Side-chain replacements in an antibody against a bacterial DUF6935 protein

Target, a DUF6935 domain-containing protein: MDTTPRTETFTFNALPKNLAEMKALPEASLNTPHKTAALCVAALCNINNDLNATWEMLEYLNGPTQWSQSQKELVNRRLLKSKDNKSYITYAFFDGATPANSYTPTMPYTIKVTSDKNSFSEDGGYKWAKVYLHSGGADSPAPITMRYKESTGRWFVTNVMIALTDIRTPADKDPWK

Starting antibody Fv: VH: QVQLQQSGPGLVKPSGTLSLTCAVSGAFISDSDFLSWVRQSPGRGLEWIGGIYPFGFTNYSPSLKSRVTMSVDQPKNQFSLHLTSVTAADTAVYYCARRRQGSAYWGQGTLVTVSS VL: DIQLTQSPSSLSVSVGDRVTITCRASQAVEKYLAWYQQKPGKAPKLLLYAASNLASGVPSRFSGSGSGTDFTLTISSLQPEDFATYYCQHLFMYHFFGGGTKVEIK

Predicted structure:
């Protein structure tokens, strides 16, 4: 387990639309928390295209202990067109996406995920990670938390909620601008 | 119109626990708020202690992490700081703050003195 | 840990002067940098966020620039109410402050 402070950069020519496409990506090994974080953002971008396929991808990334129903409801409430309609948040973590350009990423989709010297910890006999997503619409990097499964060497997302809550409204969705 | 009002004792004995509460008025604490604590002592300037989001995610300064606990009481519209095992080096003016994209609101400051 | 070094630590200036304060990070913090003004006996006040965005209600004579490691706060024409101490803060991982710059009126 490499705990060296670093930024891993991930590039996608197209985002996965279902679990089969996700598993075909090298990042689907989930052997760094950075890979799992990048795929979590990529999966969330599909939520208004195919809700069921998106949750199949997220359940792969959430691992053996699934998120609570209230966490799942918050994700759907925030991002679905029929609810808060804030799916721009998920594109906000790609390079080039800013409030001024309605979070339109520079192609190909590029996402950076950062860890520091304190990103990795052990508690309760388990290994944990906190890595950071970057956005042109945020005042600070957004943390995303992970838990390690020793038997597979894989990292799974335990909390993405901050990344979904603290992104500036794009100019074209702000009725007061 | 958003106001942060601090409360808590201004004198704490060495090895004791410093406990401060920040009450928010003029707005409800929401899931977008990063609720933080900053202290300032003569000769050291502003020092970030850490912060918390209402659903419990914490980010503590590495040098203080072992002694710091923060909490949010959303029904009371309040958040709190606990700093254990205090010494004279912890004497400072303590500020609470509510940070949201593009804005920050601060409490009035509380001088906490660590003395026998 | 990413340290912030502000310069100068203090300066004496006249009303109407252009004031430039610098903040240097020991490692890149992209644009995750804020500036604060603090007057004696008061809490800090947010001036700028994300390096260059002016906070609500802050006069346009304040501006910020920079990215990565080198950042600048500029006051284009100093006013009497701008006498204060100015702090930078990065928000990259932890939210550490710089040492401050005291702006004194000559």
């Amino acid at each position: 387990m490499d705990t060296t402070p670093r930024t891993e950069t991930f590039t996608f020519n197209a985002l996965p639309k279902n679990l089969a496409e996700m598993k075909a990506l090298p990042e689907a090994s989930l052997n760094t928390p950075h890979k799992t974080a990048a795929l979590c953002v990529a999966a969330l971008c599909n939520i208004n295209n195919d809700l069921n396929a998106t949750w199949e991808m997220l359940e792969y990334l959430n691992g053996p202990t699934q998120w609570s129903q209230s966490q799942k409801e918050l994700v759907n409430r925030r991002l679905l067109k029929s609810k808060d309609n804030k799916s721009y948040i998920t594109y906000a973590f790609f390079d080039g996406a800013t409030p001024a350009n309605s979070y339109t990423p520079t192609m190909p989709y590029t996402i950076k995920v950062t860890s520091d010297k304190n990103s990795f910890s052990e508690d309760g006999g388990y290994k944990w990670a906190k890595v950071y997503l970057h956005s042109g619409g945020a005042d600070s990097p957004a943390p995303i938390t992970m838990r390690y499964k020793e038997s597979t060497g894989r990292w799974f997302v335990t909390n993405v909620m901050i990344a979904l809550t603290d992104i500036r409204t794009p100019a074209d969705k702000d009725p007061w601008k | 119109q958003v106001q942060l009002q601090q409360s808590g004792p201004g004198l704490v004995k060495p090895s004791g626990t410093l406990s401060l509460t920040c009450a928010v008025s003029g707005a409800f604490i929401s899931d977008s708020d990063f609720l933080s604590w900053v202290r300032q002592s003569p000769g050291r300037g502003l020092e970030w202690i850490g912060g918390i989001y209402p659903f419990g995610f914490t980010n503590y300064s590495p040098s203080l992490k072992s002694r710091v606990t923060m909490s949010v009481d959303q029904p009371k519209n309040q958040f709190s700081l606990h700093l254990t095992s205090v010494t004279a080096a912890d004497t400072a003016v303590y500020y609470c703050a509510r940070r949201r994209q593009g804005s920050a609101y601060w409490g009035q400051g509380t001088l906490v003195t660590v003395s026998s | 840990d990413i340290q912030l070094t502000q310069s100068p630590s203090s300066l004496s200036v006249s009303v109407g002067d252009r004031v430039t304060i610098t903040c240097r990070a020991s490692q890149a913090v992209e644009k995750y940098l804020a500036w604060y003004q603090q007057k004696p006996g008061k809490a800090p006040k947010l001036l700028l966020y994300a390096a260059s965005n002016l906070a609500s209600g802050v006069p346009s004579r304040f501006s910020g620039s920079g990215s990565g490691t080198d950042f600048t706060l500029t006051i284009s024409s100093l006013q009497p109410e701008d006498f204060a101490t100015y702090y930078c803060q990065h928000l990259f991982m932890y939210h550490f402050f710089g040492g401050g710059t005291k702006v004194e009126i000559k």

The site spans target strands bearing Lys130, Tyr132 and Pro143, loops around Asp116, His134, Asp139 and Asp166, and a helical patch at Ile162. Antibody residues are prefixed H: (heavy) or L: (light), target residues have no prefix, and numbering runs sequentially along each chain. All structures and outcomes here are model predictions, plausible but unverified by experiment. Each variant is built on and compared with the incumbent, the best design so far.

1. L:Tyr32, in CDR-L1, hydrogen-bonds to His134 and the Ser135 backbone and lies against His134, Asp139, Ser140 and Pro141. True or false: L:Tyr32 to Leu changes binding very little. Result: False; predicted binding deteriorates sharply. No reliable pose emerges. Leucine has neither ring nor hydroxyl, and this loop probably needs one or both.

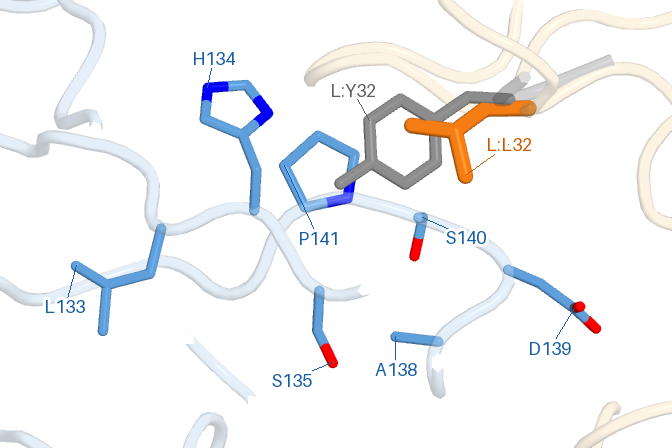
L:Tyr32 to Leu beside His134, Ser135 and Pro141, with the old side chain gray, the new one orange and target residues blue. Dashes in these pictures mark polar contacts in a single prediction; the discussion ignores those that don't recur across predictions.

2. H:Arg99, in CDR-H3, forms a salt bridge with Asp139, while L:Ala50, in CDR-L2, grazes Asp139 and Arg168. Does combining H:Arg99 to Trp with L:Ala50 to Pro outperform the incumbent? Result: No; it is predicted to underperform badly. The complex cannot be modelled with confidence. Tryptophan cannot pair with the carboxylate and proline may distort its loop, so either could be responsible.

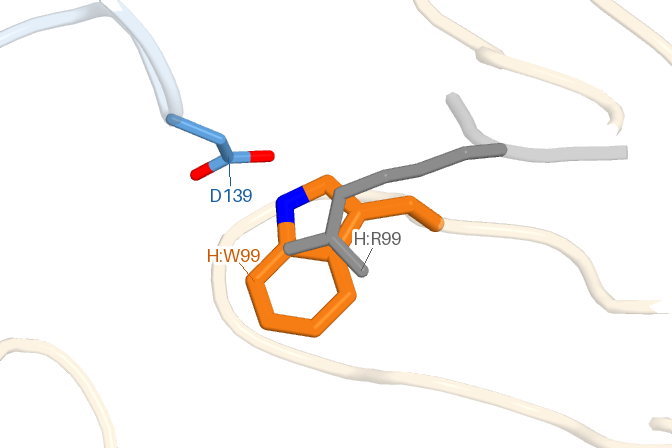
H:Arg99 to Trp beside Asp139.

3. L:Tyr32 still holds the loop from His134 to Pro141. After L:Tyr32 to His, does the antibody bind more or less avidly? Result: Far less avidly, the model suggests. Again the pose is uncertain. A polar ring is apparently not enough, perhaps because histidine falls short of the hydroxyl's reach.

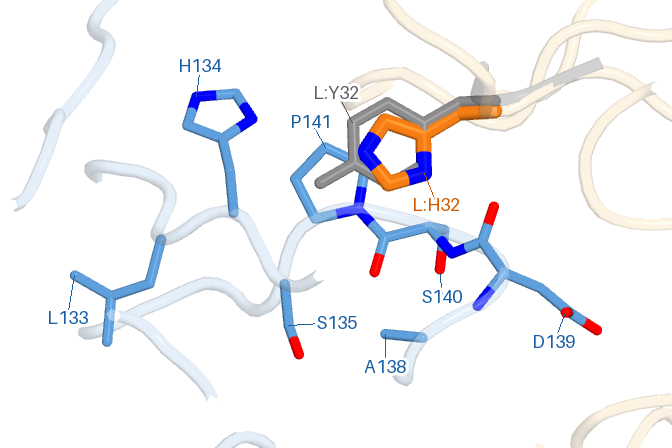
L:Tyr32 to His beside His134, Ser135 and Asp139.

4. L:Phe92, in CDR-L3, rests on His134. Does L:Phe92 to Trp improve affinity? Result: No, predicted affinity is steady. Tryptophan keeps His134, adds Thr114 and Pro141, and hydrogen-bonds to Asp116. Losses elsewhere may offset this, including the bond from L:Tyr32 to Ser135 and the salt bridge from L:Asp1 to Lys117.

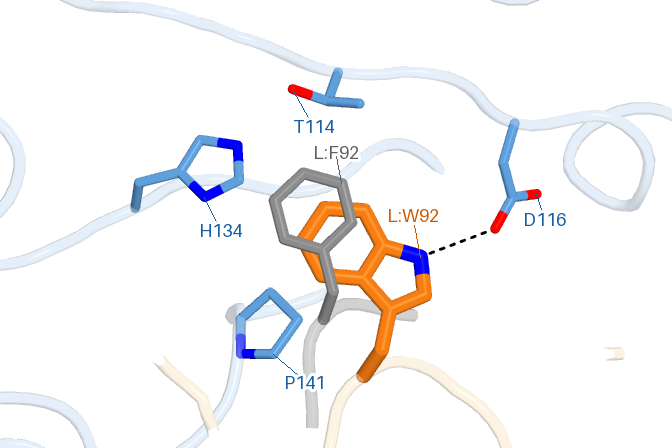
L:Phe92 to Trp among Thr114, Asp116, His134 and Pro141.

5. L:Tyr32 and L:Phe92 both contact His134. True or false: L:Tyr32 to Trp together with L:Phe92 to Val changes binding very little. Result: False; computed binding is far worse. No dependable pose is found. The replacements are not separated, but the earlier failures at L:32 cast suspicion on tryptophan, which is bulkier and lacks the hydroxyl.

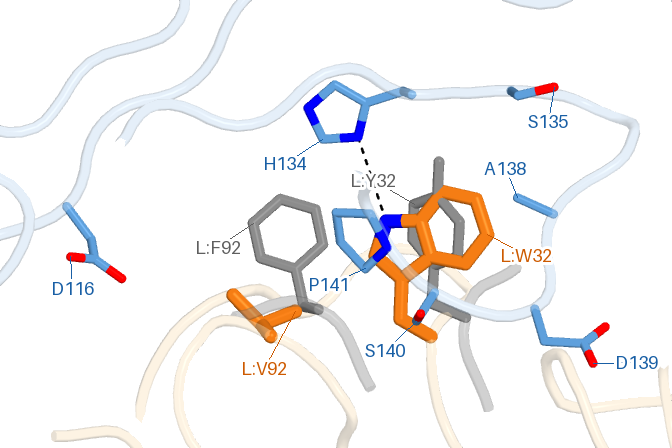
L:Tyr32 to Trp and L:Phe92 to Val near Asp116, His134 and Pro141.

6. L:Met93, in CDR-L3, lies against Thr114, Asp116 and Tyr132. Is it correct that L:Met93 to Ile outperforms the incumbent? Result: Correct; it is predicted to bind better and becomes the incumbent. Isoleucine keeps Asp116 and Tyr132 but gives up Thr114, so the contacts do not explain the gain. A stiffer side chain, branched near the backbone, may steady the loop.

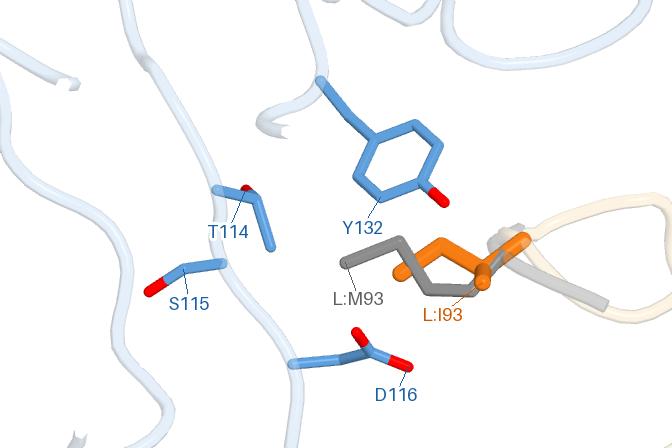
L:Met93 to Ile beside Thr114, Asp116 and Tyr132.

7. L:Glu30, in CDR-L1, touches His134, and L:Ile93 meets Asp116 and Tyr132. After L:Glu30 to Asn and L:Ile93 to Leu, is binding more or less avid? Result: Much less avid, by prediction. Asparagine makes no steady contact, while leucine keeps both partners. L:Lys31 now sits near the like-charged Arg168, and H:Gln101 loses a hydrogen bond to the Ile167 backbone. These shifts may contribute, but neither replacement can be singled out.

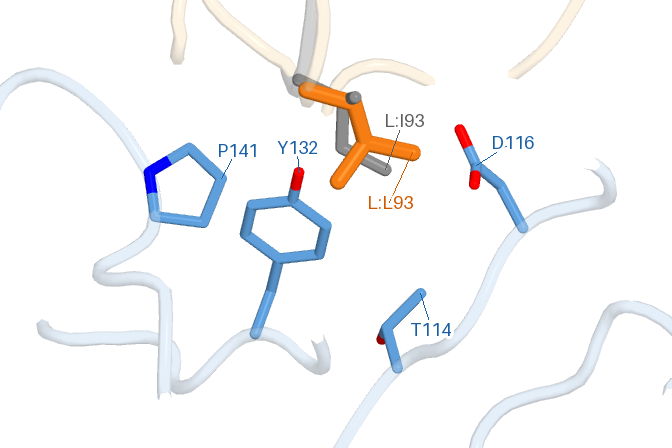
L:Ile93 to Leu beside Asp116 and Tyr132.

8. In the incumbent carrying L:Ile93, L:Tyr32 still bonds to His134 and Ser135 and covers Asp139 through Pro141. Does L:Tyr32 to Leu improve affinity in this setting? Result: No, predicted affinity drops steeply. This time there is a pose, in which leucine retains the packing but loses both hydrogen bonds. Those bonds therefore seem central to tyrosine's value.

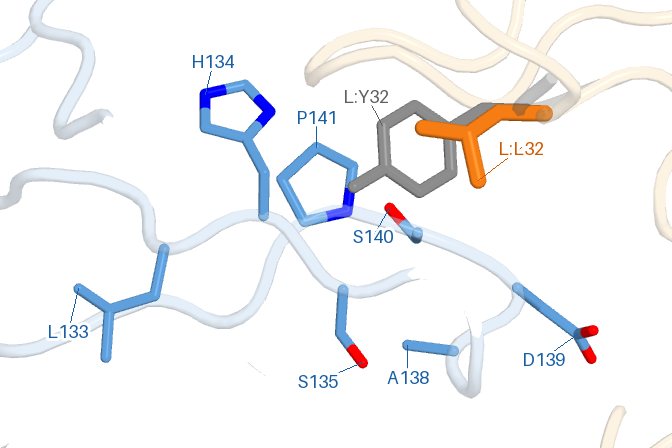
L:Tyr32 to Leu beside His134, Ser135 and Ser140.

9. Neither H:Asp33, in CDR-H1, nor H:Ser103, in CDR-H3, has a steady target contact. True or false: H:Asp33 to Asn with H:Ser103 to Glu changes binding very little. Result: False; modelled binding improves, and both replacements join the incumbent. Asparagine hydrogen-bonds to the Thr165 backbone and rests on Asp166, while glutamate makes no lasting contact. Removing a negative charge near Asp166 plausibly helps, though an indirect effect of the glutamate cannot be excluded.

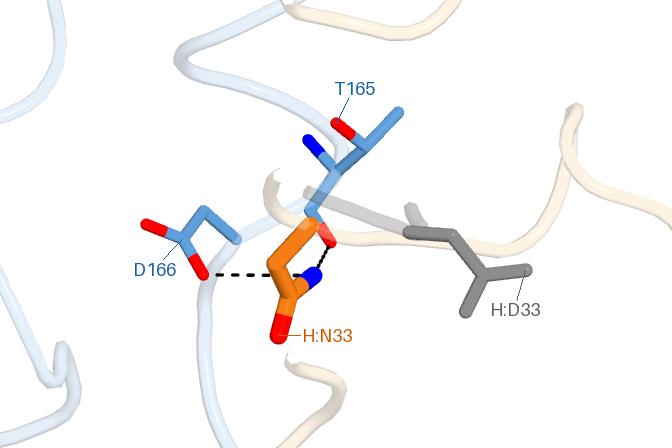
H:Asp33 to Asn beside Thr165 and Asp166.

10. H:Phe57, in CDR-H2, sits against Lys130, Pro143, Thr145 and Ile162. Is it correct that H:Phe57 to Leu outperforms the incumbent? Result: Correct; it does in the model, and becomes the new incumbent. Leucine keeps the same partners, and the framework residue H:Pro62 now reaches Lys117. The patch evidently needs no aromatic ring, and a smaller hydrophobic group may let the antibody settle closer.

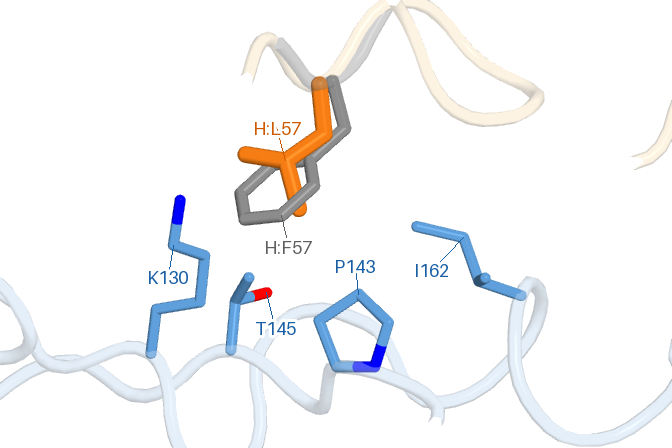
H:Phe57 to Leu among Lys130, Pro143, Thr145 and Ile162.

11. H:Gln101, in CDR-H3, by now only brushes Asp139, Thr165 and Ile167. After H:Gln101 to Met, is binding more or less avid? Result: Apparently neither; predicted binding is unchanged, and the incumbent stays. Methionine merely skims Asp139 and Asp166 through Arg168. With so little contact, the polarity of this side chain probably matters little.

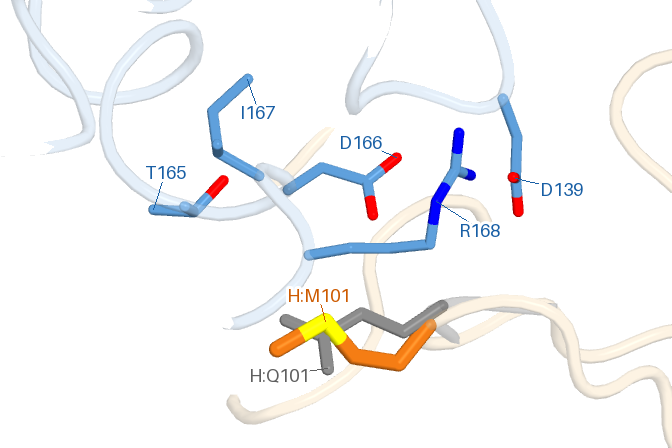
H:Gln101 to Met near Asp139, Asp166 and Arg168.

12. L:Tyr94, in CDR-L3, hydrogen-bonds to Asp116 and Asn118 and leans on Asp116. Does L:Tyr94 to His improve affinity? Result: No, computed affinity drops. Histidine only just reaches Asn118, and elsewhere H:Thr58 loses its backbone bond to Lys130 and H:Pro62 leaves Lys117. The shorter ring likely cannot span the distance that tyrosine's hydroxyl does.

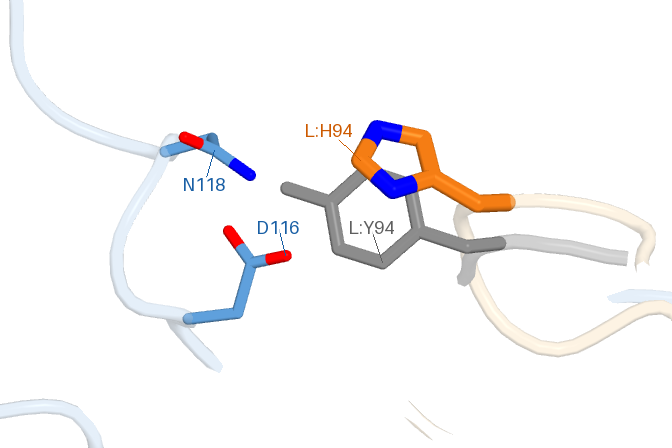
L:Tyr94 to His beside Asp116 and Asn118.

13. H:Asn33 bonds to the Thr165 backbone and touches Asp166, while H:Gln101 has only glancing contacts. True or false: H:Asn33 to His with H:Gln101 to Arg changes binding very little. Result: True, as predicted; the incumbent stays. Histidine hydrogen-bonds to Thr165 and keeps Asp166. The arginine residue bonds to Asp166 through its backbone and lies along Asp166 and Arg168, but forms no salt bridge. Its charge near Arg168 may offset the added contact.

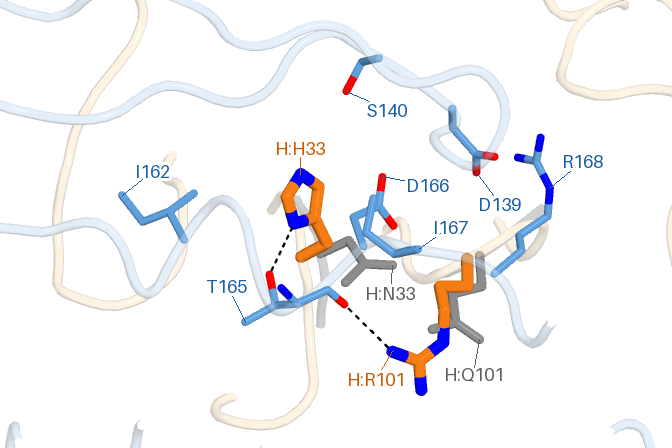
H:Gln101 to Arg and H:Asn33 to His near Thr165, Asp166 and Arg168.

14. L:Leu91, in CDR-L3, presses against Ser140. Is it correct that L:Leu91 to Ser outperforms the incumbent? Result: Incorrect; it is expected to bind less well. Serine makes a backbone hydrogen bond to Ser140, and H:Asn59 gains bonds to Lys130 and Tyr132, but L:Tyr32 loses its bond to Ser135. Leucine's bulk may both fill space against the target and support that tyrosine.

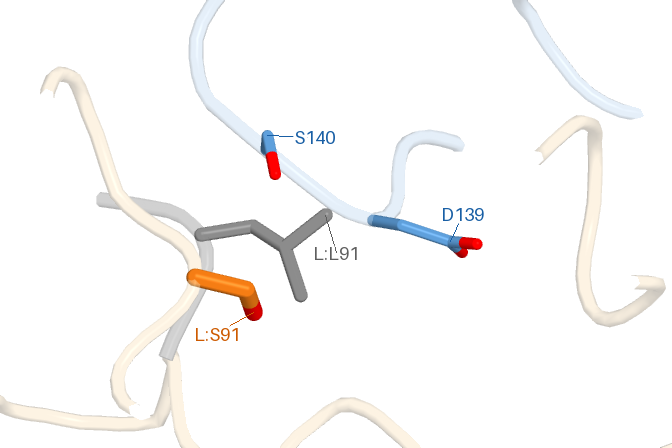
L:Leu91 to Ser beside Asp139 and Ser140.

15. H:Asn33 remains in contact with Thr165 and Asp166. After H:Asn33 to Phe, is binding more or less avid? Result: Neither, the model suggests, so asparagine stays. Phenylalanine trades the hydrogen bond for packing on Ile162 and keeps Asp166. That bond thus seems replaceable, and what asparagine, histidine and phenylalanine share is the absence of aspartate's negative charge.

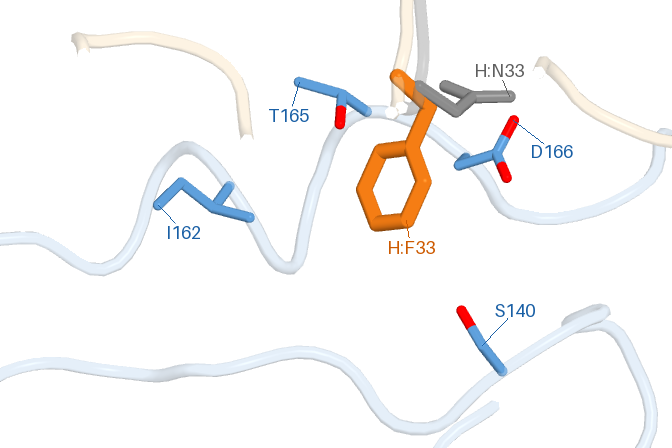
H:Asn33 to Phe beside Ile162, Thr165 and Asp166.

16. L:Phe92 now lies against both His134 and Pro141. Does L:Phe92 to Ile improve affinity? Result: No, predicted affinity holds level, and phenylalanine is kept. Isoleucine retains Pro141 but loses His134, while H:Asn59 gains bonds to Lys130 and Tyr132. Since tryptophan is also neutral, the position seems to accept large hydrophobic groups of varied shape.

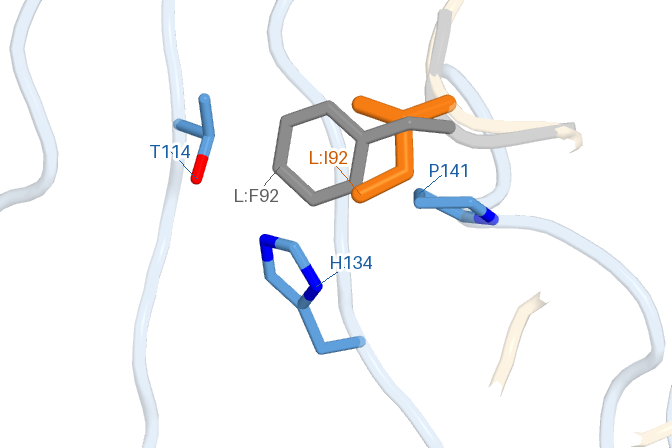
L:Phe92 to Ile near Thr114, His134 and Pro141.

17. L:Glu30 makes only slight contact with His134. True or false: L:Glu30 to Gly changes binding very little. Result: True, in the model; the incumbent stays. Glycine has no steady contact, so the glutamate appears dispensable. Variant 7 may therefore have suffered from the incoming asparagine or leucine more than from losing glutamate, though its background differed.

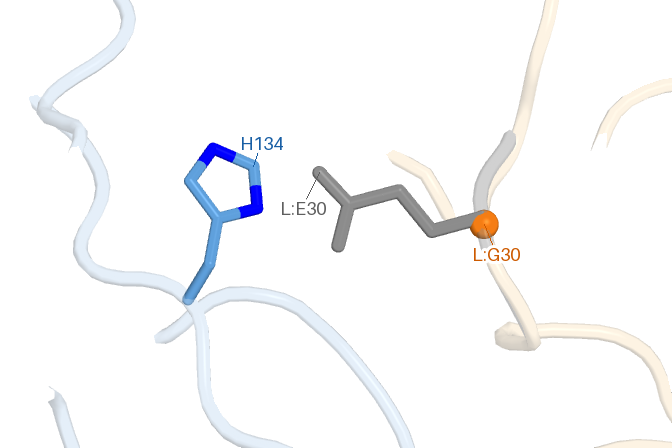
L:Glu30 to Gly near His134.

The best design is variant 10, which carries L:Met93 to Ile, H:Asp33 to Asn, H:Ser103 to Glu and H:Phe57 to Leu. It has a confidently modelled interface and is predicted to bind far better than the starting antibody.

Its sequence: VH: QVQLQQSGPGLVKPSGTLSLTCAVSGAFISDSNFLSWVRQSPGRGLEWIGGIYPFGLTNYSPSLKSRVTMSVDQPKNQFSLHLTSVTAADTAVYYCARRRQGEAYWGQGTLVTVSS VL: DIQLTQSPSSLSVSVGDRVTITCRASQAVEKYLAWYQQKPGKAPKLLLYAASNLASGVPSRFSGSGSGTDFTLTISSLQPEDFATYYCQHLFIYHFFGGGTKVEIK

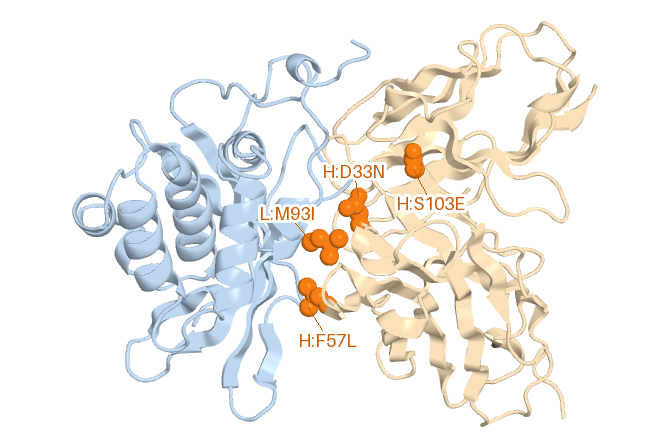
The whole final complex, with the target pale blue, the antibody pale orange and the side chains that differ from the start as orange spheres.

The predictions favor tyrosines at L:32, bonding to His134 and Ser135, and at L:94, bonding to Asp116 and Asn118. They favor leucine's bulk at L:91 against Ser140 and keeping H:Arg99 paired with Asp139, although that arginine is never replaced alone. On the strands they prefer compact hydrophobic side chains: isoleucine at L:93 against Tyr132, and leucine at H:57 against Pro143 and Thr145. An uncharged residue seems to suit H:33 beside Asp166, with the caveat that its gain arrives together with H:Glu103. L:92 accepts several large hydrophobic groups, and L:30 and H:101 show some latitude.

The changes to avoid, by these predictions, are replacing either tyrosine, shrinking L:91 to serine, and the pairings of H:Trp99 with L:Pro50 and L:Asn30 with L:Leu93. Extra contacts at the tolerant positions bring no computed gain, so the tyrosines' hydrogen bonds and the fit on the strands deserve priority.